The target was an SH2 domain-containing protein from Caenorhabditis remanei, possibly a single domain of it, with this sequence: MLEADEDLFDMPRIQINHPDYSDRCLGEIKENQPVKLIKTNSKEWRKHQRKIEFQLEYVLSKCHYAYVDWSQQWYFENKDQYDSEILLKTHKKTEFGAFMITKNIMNDEIFYFLRFIGVRGQMETKVILHGHHEKKNRFCFKIQDSETYYECLKFMINDLKEKKIQLDGMVLTLGIKRMVAP

The starting design was a 70-residue helical minibinder: SEAIRAHLRSLPDDERMAEVAAAAMAAFRRLEAKVDAFERGPDRSEEAYEELSRTLSAEVEEFKRDHFDI

The site ran along a helical stretch of the target, where Trp45, Ile52, Leu56, Val59, Leu60, Cys63 and Trp70 formed a largely hydrophobic strip. The binder laid its second and third helices against it. Charged target residues bordered the strip, including Glu53, Glu57, Lys62 and Lys103. All structures and outcomes described here were computed, and none was measured.

The first mutant swapped Glu39 to Met, near the end of the binder's second helix, and was predicted to outperform the starting design by a wide margin. The glutamate had formed a hydrogen bond with target Trp70 and a salt bridge with Lys103. The methionine instead lay against target Lys62 and Ala66 and held Lys103 through a backbone hydrogen bond. The binder also moved, bringing its Phe28 onto target Tyr58 and its Val35 onto Lys62, while its Met17 gained a backbone hydrogen bond to His48. A flexible nonpolar side chain probably let the whole helix settle better. This mutant became the working design.

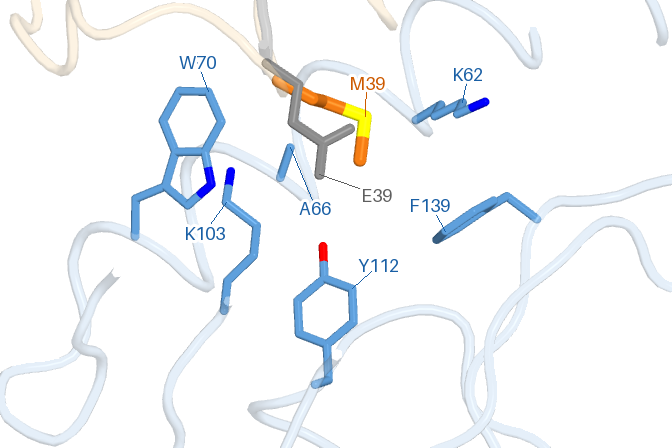
Binder Glu39 to Met, with the old side chain in gray, the new one in orange, and target residues including Lys62, Ala66, Trp70 and Lys103 in blue. Here and below, any dashes link polar atoms that lie close in one sampled model; the text counts only contacts that most of the models share.

After Leu52 to Phe, in the binder's third helix, predicted binding remained comparable. Both side chains rested on target Cys63, so the larger ring found no new partner. Elsewhere, binder Arg40 lost its salt bridge with target Asp108, and binder Phe63 left Ile52. The swap was not kept.

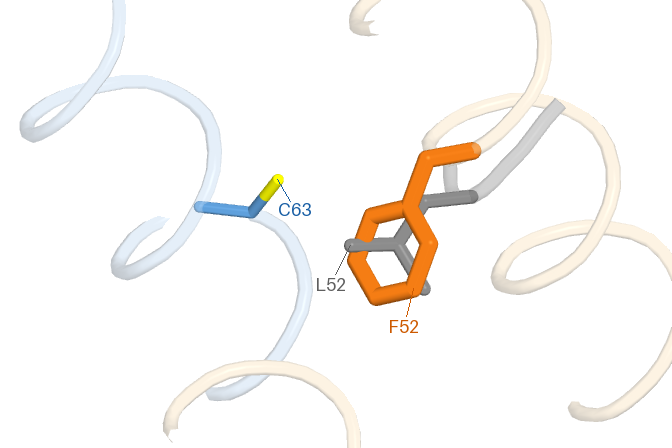
Binder Leu52 to Phe beside target Cys63.

The model suggested that Ala24 to Glu in the second helix, together with Phe63 to Tyr in the third, left affinity lower than before. The glutamate kept alanine's contact with target Ile52 and added a hydrogen bond to His48, while the tyrosine stayed on target Leu56 but lost Ile52. As the binder shifted, its Met17 came away from His48. Both swaps put polar groups near a hydrophobic patch, which may have cost more than the new bond returned. Neither was carried forward.

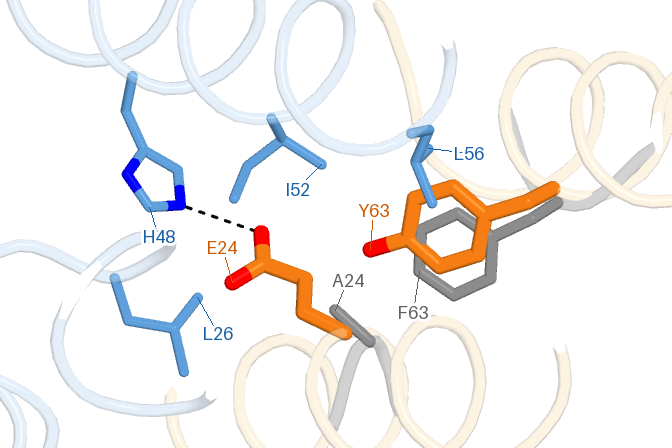
Binder Ala24 to Glu and Phe63 to Tyr, with target Leu26, His48, Ile52 and Leu56.

Val35 to Ala, in the second helix, was neutral for predicted binding. Valine had sat against target Val59, Lys62 and Cys63, whereas alanine only grazed Val59 and Cys63. In the adjusted pose, binder Leu31 reached target Leu56 and binder Met39 reached Cys63, perhaps making up for the lost packing. The working design kept its valine.

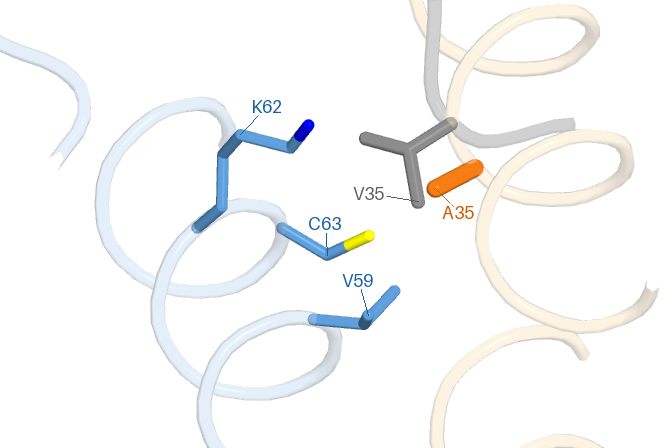
Binder Val35 to Ala among target Val59, Lys62 and Cys63.

A mutant combining Ala24 to Met with Leu56 to Tyr, in the binder's third helix, was predicted to fall far short of the working design. Methionine touched target Ile52, as alanine had. The binder's leucine had fitted against target Val59, Leu60 and Cys63; tyrosine gave up Cys63 and hydrogen-bonded to the backbone of the target's own Leu56. The binder moved, losing contacts with target His48 and Tyr58. Extra bulk may have wedged the surfaces apart, though the effects of the two swaps could not be separated.

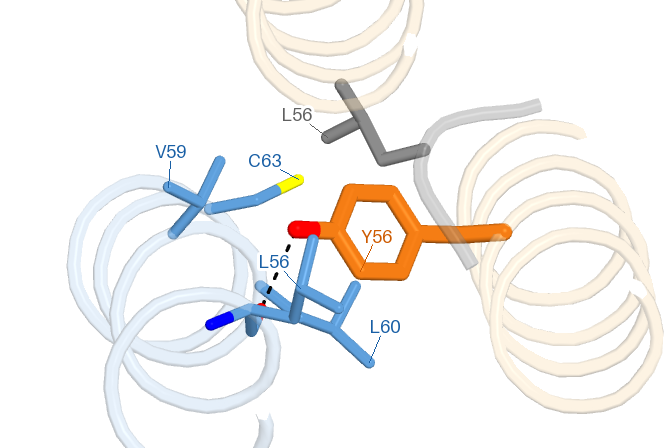
Binder Leu56 to Tyr against target Leu56, Val59, Leu60 and Cys63.

With Phe28 to Ala, midway along the second helix, modelled binding deteriorated. The ring had spanned target Gln55, Tyr58 and Val59, but alanine's methyl group hardly reached Leu56 and Val59. The pose changed, and binder Phe38 and Arg40 lost contacts farther along the helix. The broad nonpolar face of the ring apparently supplied packing that its neighbors could not replace.

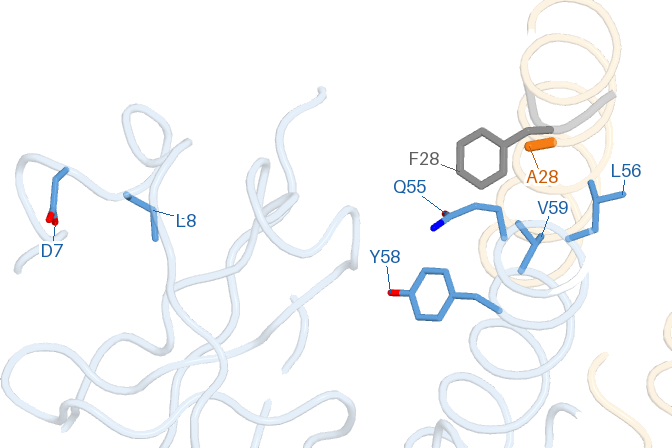
Binder Phe28 to Ala, with target residues including Gln55, Leu56, Tyr58 and Val59.

According to the model, Glu32 to Lys in the second helix, paired with Phe63 to Tyr, left affinity much lower. Glu32 had formed a salt bridge with target Lys62, whereas the lysine merely brushed Val59. This time the tyrosine retained both target Ile52 and Leu56, but the binder shifted, taking its Phe28 off Tyr58 and its Val35 off Lys62. Trading a salt bridge for a like charge with little packing was a plausible cause, although the tyrosine may have contributed.

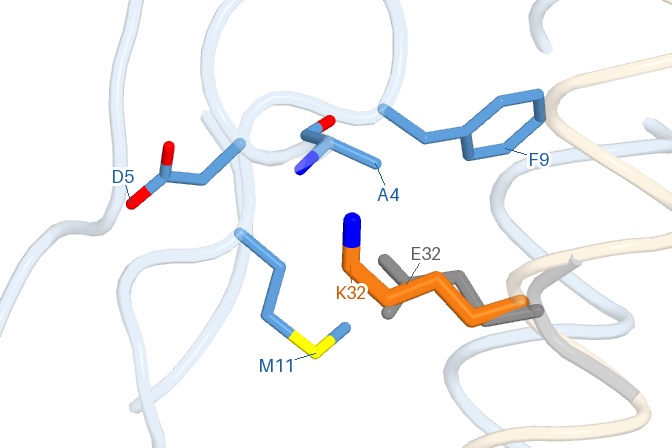
Binder Glu32 to Lys, with target Ala4, Asp5, Phe9 and Met11.

Arg29 to Val, also in the second helix, was computed to be neutral for binding. Neither side chain made a lasting contact with the target in this comparison, which probably explained why so large a change in chemistry mattered so little. The arginine stayed.

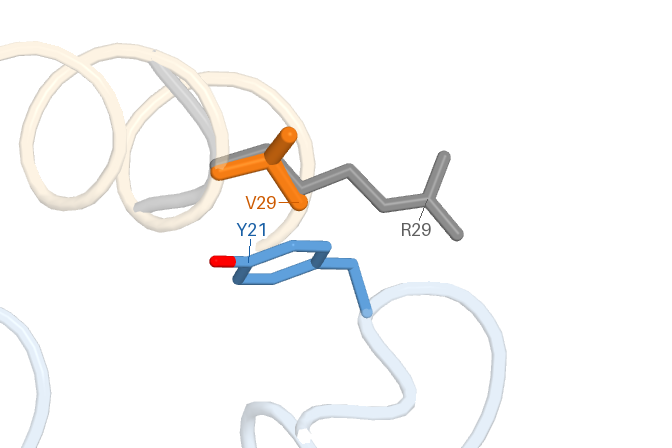
Binder Arg29 to Val, shown with target Tyr21.

When Phe68 to Ser was assessed, at the end of the third helix, the mutant underperformed the working design in the prediction. Phenylalanine had leaned on target Gln49 and Ile52 and made a backbone hydrogen bond to Gln49. Serine only skimmed Gln49 and Glu53, and in the altered pose binder Ala24 also lost target Ile52. The ring seemed to help seat this end of the binder.

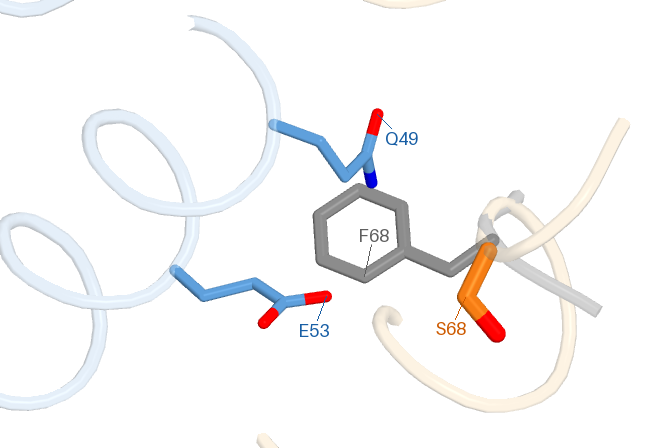
Binder Phe68 to Ser near target Gln49 and Glu53.

Following Met17 to Arg and Ala27 to Ser, both in the second helix, expected binding stayed about level. Arginine reproduced methionine's contacts with target Trp45 and His48, including the backbone hydrogen bond, presumably because its long side chain could also lie along aromatic rings. Serine, like alanine, scarcely met target Leu56. Neither swap was adopted.

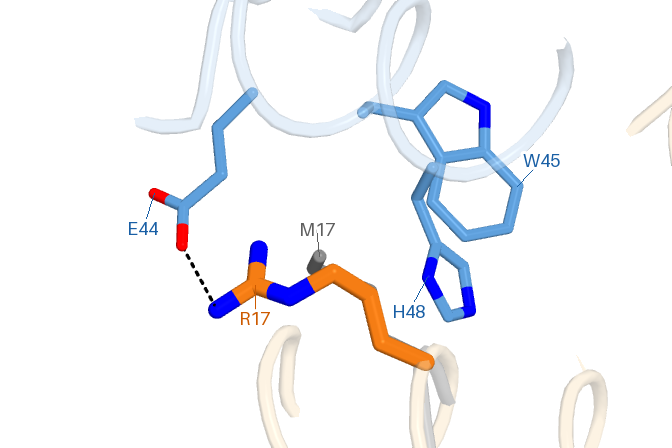
Binder Met17 to Arg beside target Glu44, Trp45 and His48.

The model indicated that Glu32 to Val, with Lys64 to Arg in the third helix, left affinity far below that of the working design. Valine gave up the salt bridge to target Lys62 and touched Ser22 instead. Binder Lys64 had paired with both target Glu53 and Glu57, while arginine paired only with Glu53. The binder moved, and its Phe28 again lost Tyr58. Short, branched valine suits helices poorly and may have offered too little in place of the bridge, but either swap could have been responsible.

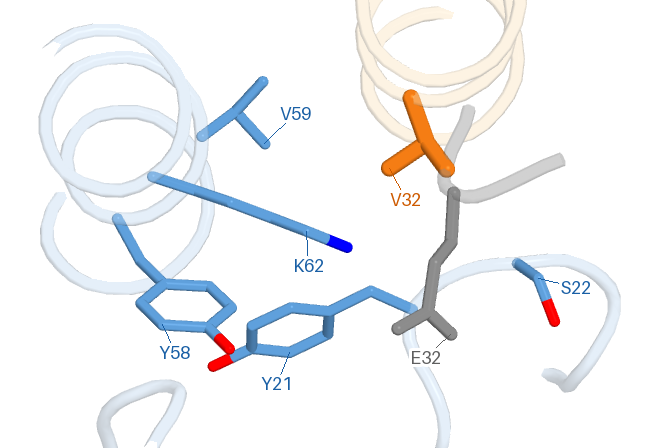
Binder Glu32 to Val, with target Tyr21, Ser22, Tyr58, Val59 and Lys62.

Asp14 to Glu, early in the second helix, together with Glu32 to Met, was strongly favorable for predicted binding. Position 14 had no stable target contact before or after. Methionine replaced the salt bridge with packing against target Tyr58, Val59 and Lys62, and the pose held, although binder Phe38 lost Cys63. Lysine has a hydrocarbon stem beneath its charged tip, so it can partner a nonpolar side chain as well as an acid. The contacts pointed toward Met32, but that swap was not tested alone. Both swaps entered the working design.

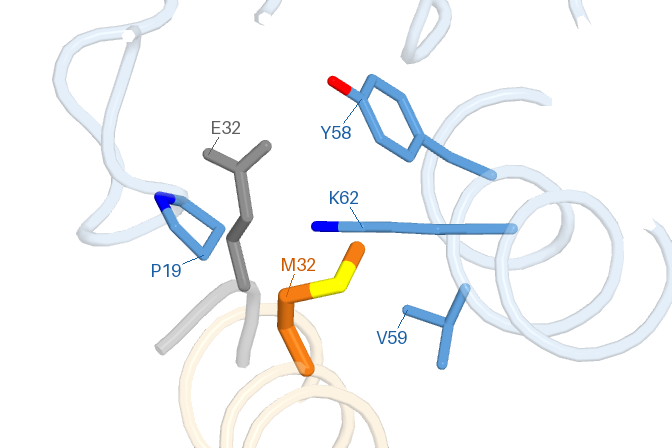
Binder Glu32 to Met, with target Pro19, Tyr58, Val59 and Lys62.

The mutant carrying Val35 to Arg was predicted to perform far below this new working design. Valine had nestled against target Lys62 and Cys63, while arginine lay on Cys63 and Ala66. The binder was displaced, and both its Phe28 and its Met32 lost target Tyr58. Since alanine had been tolerated here, the likely problem was fitting a long, charged side chain into a small space.

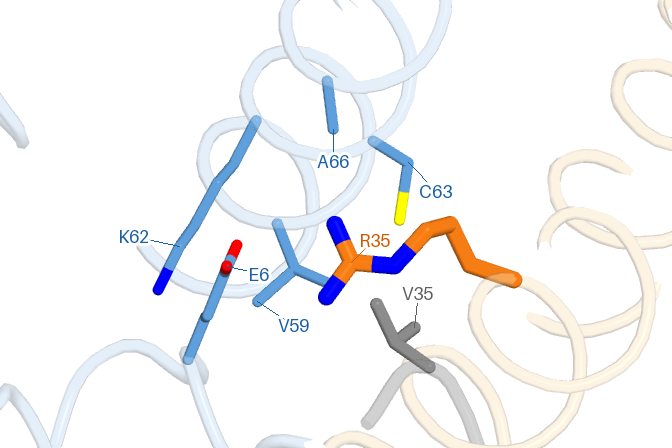
Binder Val35 to Arg, with target residues including Val59, Lys62, Cys63 and Ala66.

After Ala24 to Leu and Phe28 to Asp, computed binding deteriorated sharply. Leucine kept target Ile52 and added Leu56. Aspartate hydrogen-bonded to target Gln55 but abandoned the ring's packing across Tyr21, Gln55, Tyr58 and Val59. The result agreed with the earlier removal of that ring, and a charge facing a nonpolar surface may have added to the cost. The leucine's share remained unknown.

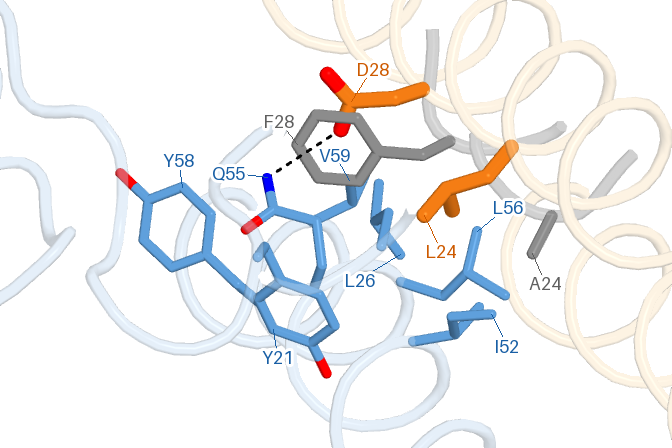
Binder Phe28 to Asp and Ala24 to Leu, with target residues including Tyr21, Ile52, Gln55, Leu56, Tyr58 and Val59.

The model suggested that Phe28 to Tyr lowered affinity. Tyrosine differed only by a hydroxyl group, yet it lost target Tyr21 and Tyr58 while keeping Gln55 and Val59. Binder Asp36 also lost its salt bridge with target Lys62. An aromatic ring was apparently not enough, perhaps because the site had no good place for a polar tip.

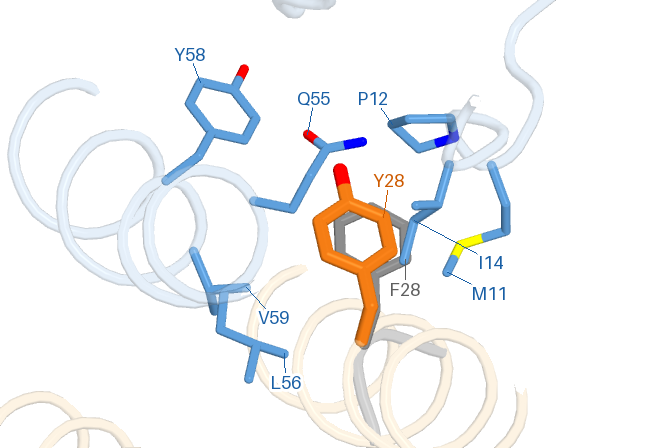
Binder Phe28 to Tyr, with target residues including Gln55, Leu56, Tyr58 and Val59.

Asp13 to Glu, at the start of the second helix, was unfavorable for modelled binding. Aspartate had rested against target Thr40, and the longer glutamate hydrogen-bonded to it. Binder Met25 lost its contact with target Tyr21, but these small changes did not clearly explain the decline.

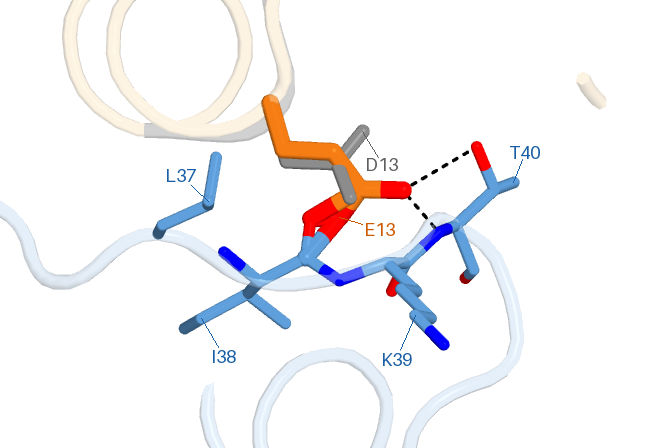
Binder Asp13 to Glu near target Leu37, Ile38, Lys39 and Thr40.

Asp13 to Glu was also assessed alongside Glu14 to Asp, and this mutant was predicted to underperform the working design. Position 13 moved from target Thr40 to Ile38 and Lys39, while the restored Asp14 made only glancing contact with target Val35 and Lys36. The decline resembled that with Glu13 alone, suggesting that the choice of acid at position 14 mattered little.

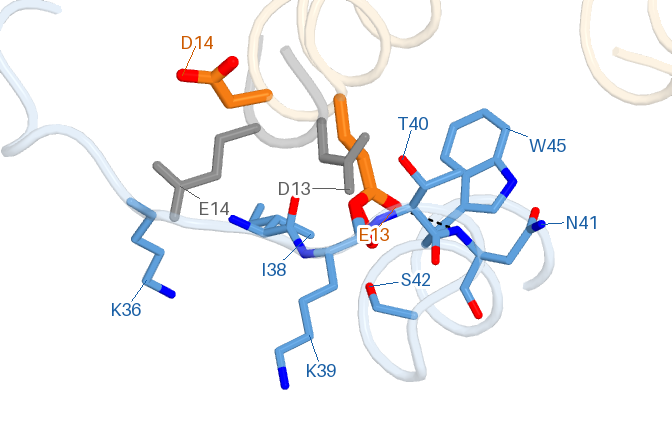
Binder Asp13 to Glu and Glu14 to Asp, with target residues including Lys36, Ile38, Lys39 and Thr40.

The best design overall carried Glu39 to Met, Asp14 to Glu and Glu32 to Met. It was predicted to bind far better than the starting design, and its interface was modelled with confidence.

Its sequence was: SEAIRAHLRSLPDEERMAEVAAAAMAAFRRLMAKVDAFMRGPDRSEEAYEELSRTLSAEVEEFKRDHFDI

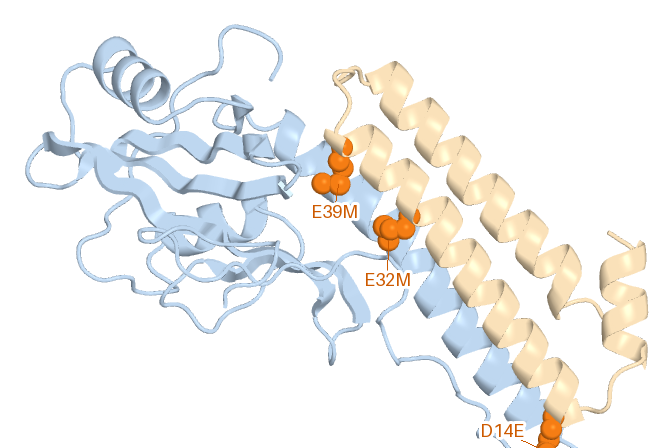
The whole final complex, with the target in pale blue, the binder in pale orange, and the changed side chains Glu14, Met32 and Met39 as orange spheres.

Taken together, the predictions favored a binder that covered the target's hydrophobic strip with nonpolar side chains of suitable size. Both large gains included replacing a salt-bridging glutamate with methionine, at binder positions 32 and 39, so that flexible side chains lay along target Tyr58, Val59, Lys62 and Ala66. Only the gain at 39 was isolated. Phenylalanine was preferred to alanine or tyrosine at binder position 28 and to serine at 68, and aspartate to glutamate at 13. Position 35 suited a small nonpolar residue, whereas 17, 27, 29 and 52 tolerated the swaps tried without benefit.

The predictions argued against removing those phenylalanine rings or placing a long, charged residue at binder position 35. With less certainty, because the swaps came in pairs, they also discouraged lysine or valine at 32, larger residues at 24, tyrosine at 56 or 63, and arginine at 64. Several mutants gained a hydrogen bond and still lost predicted affinity, so close nonpolar fit appeared to be the better guide on this target.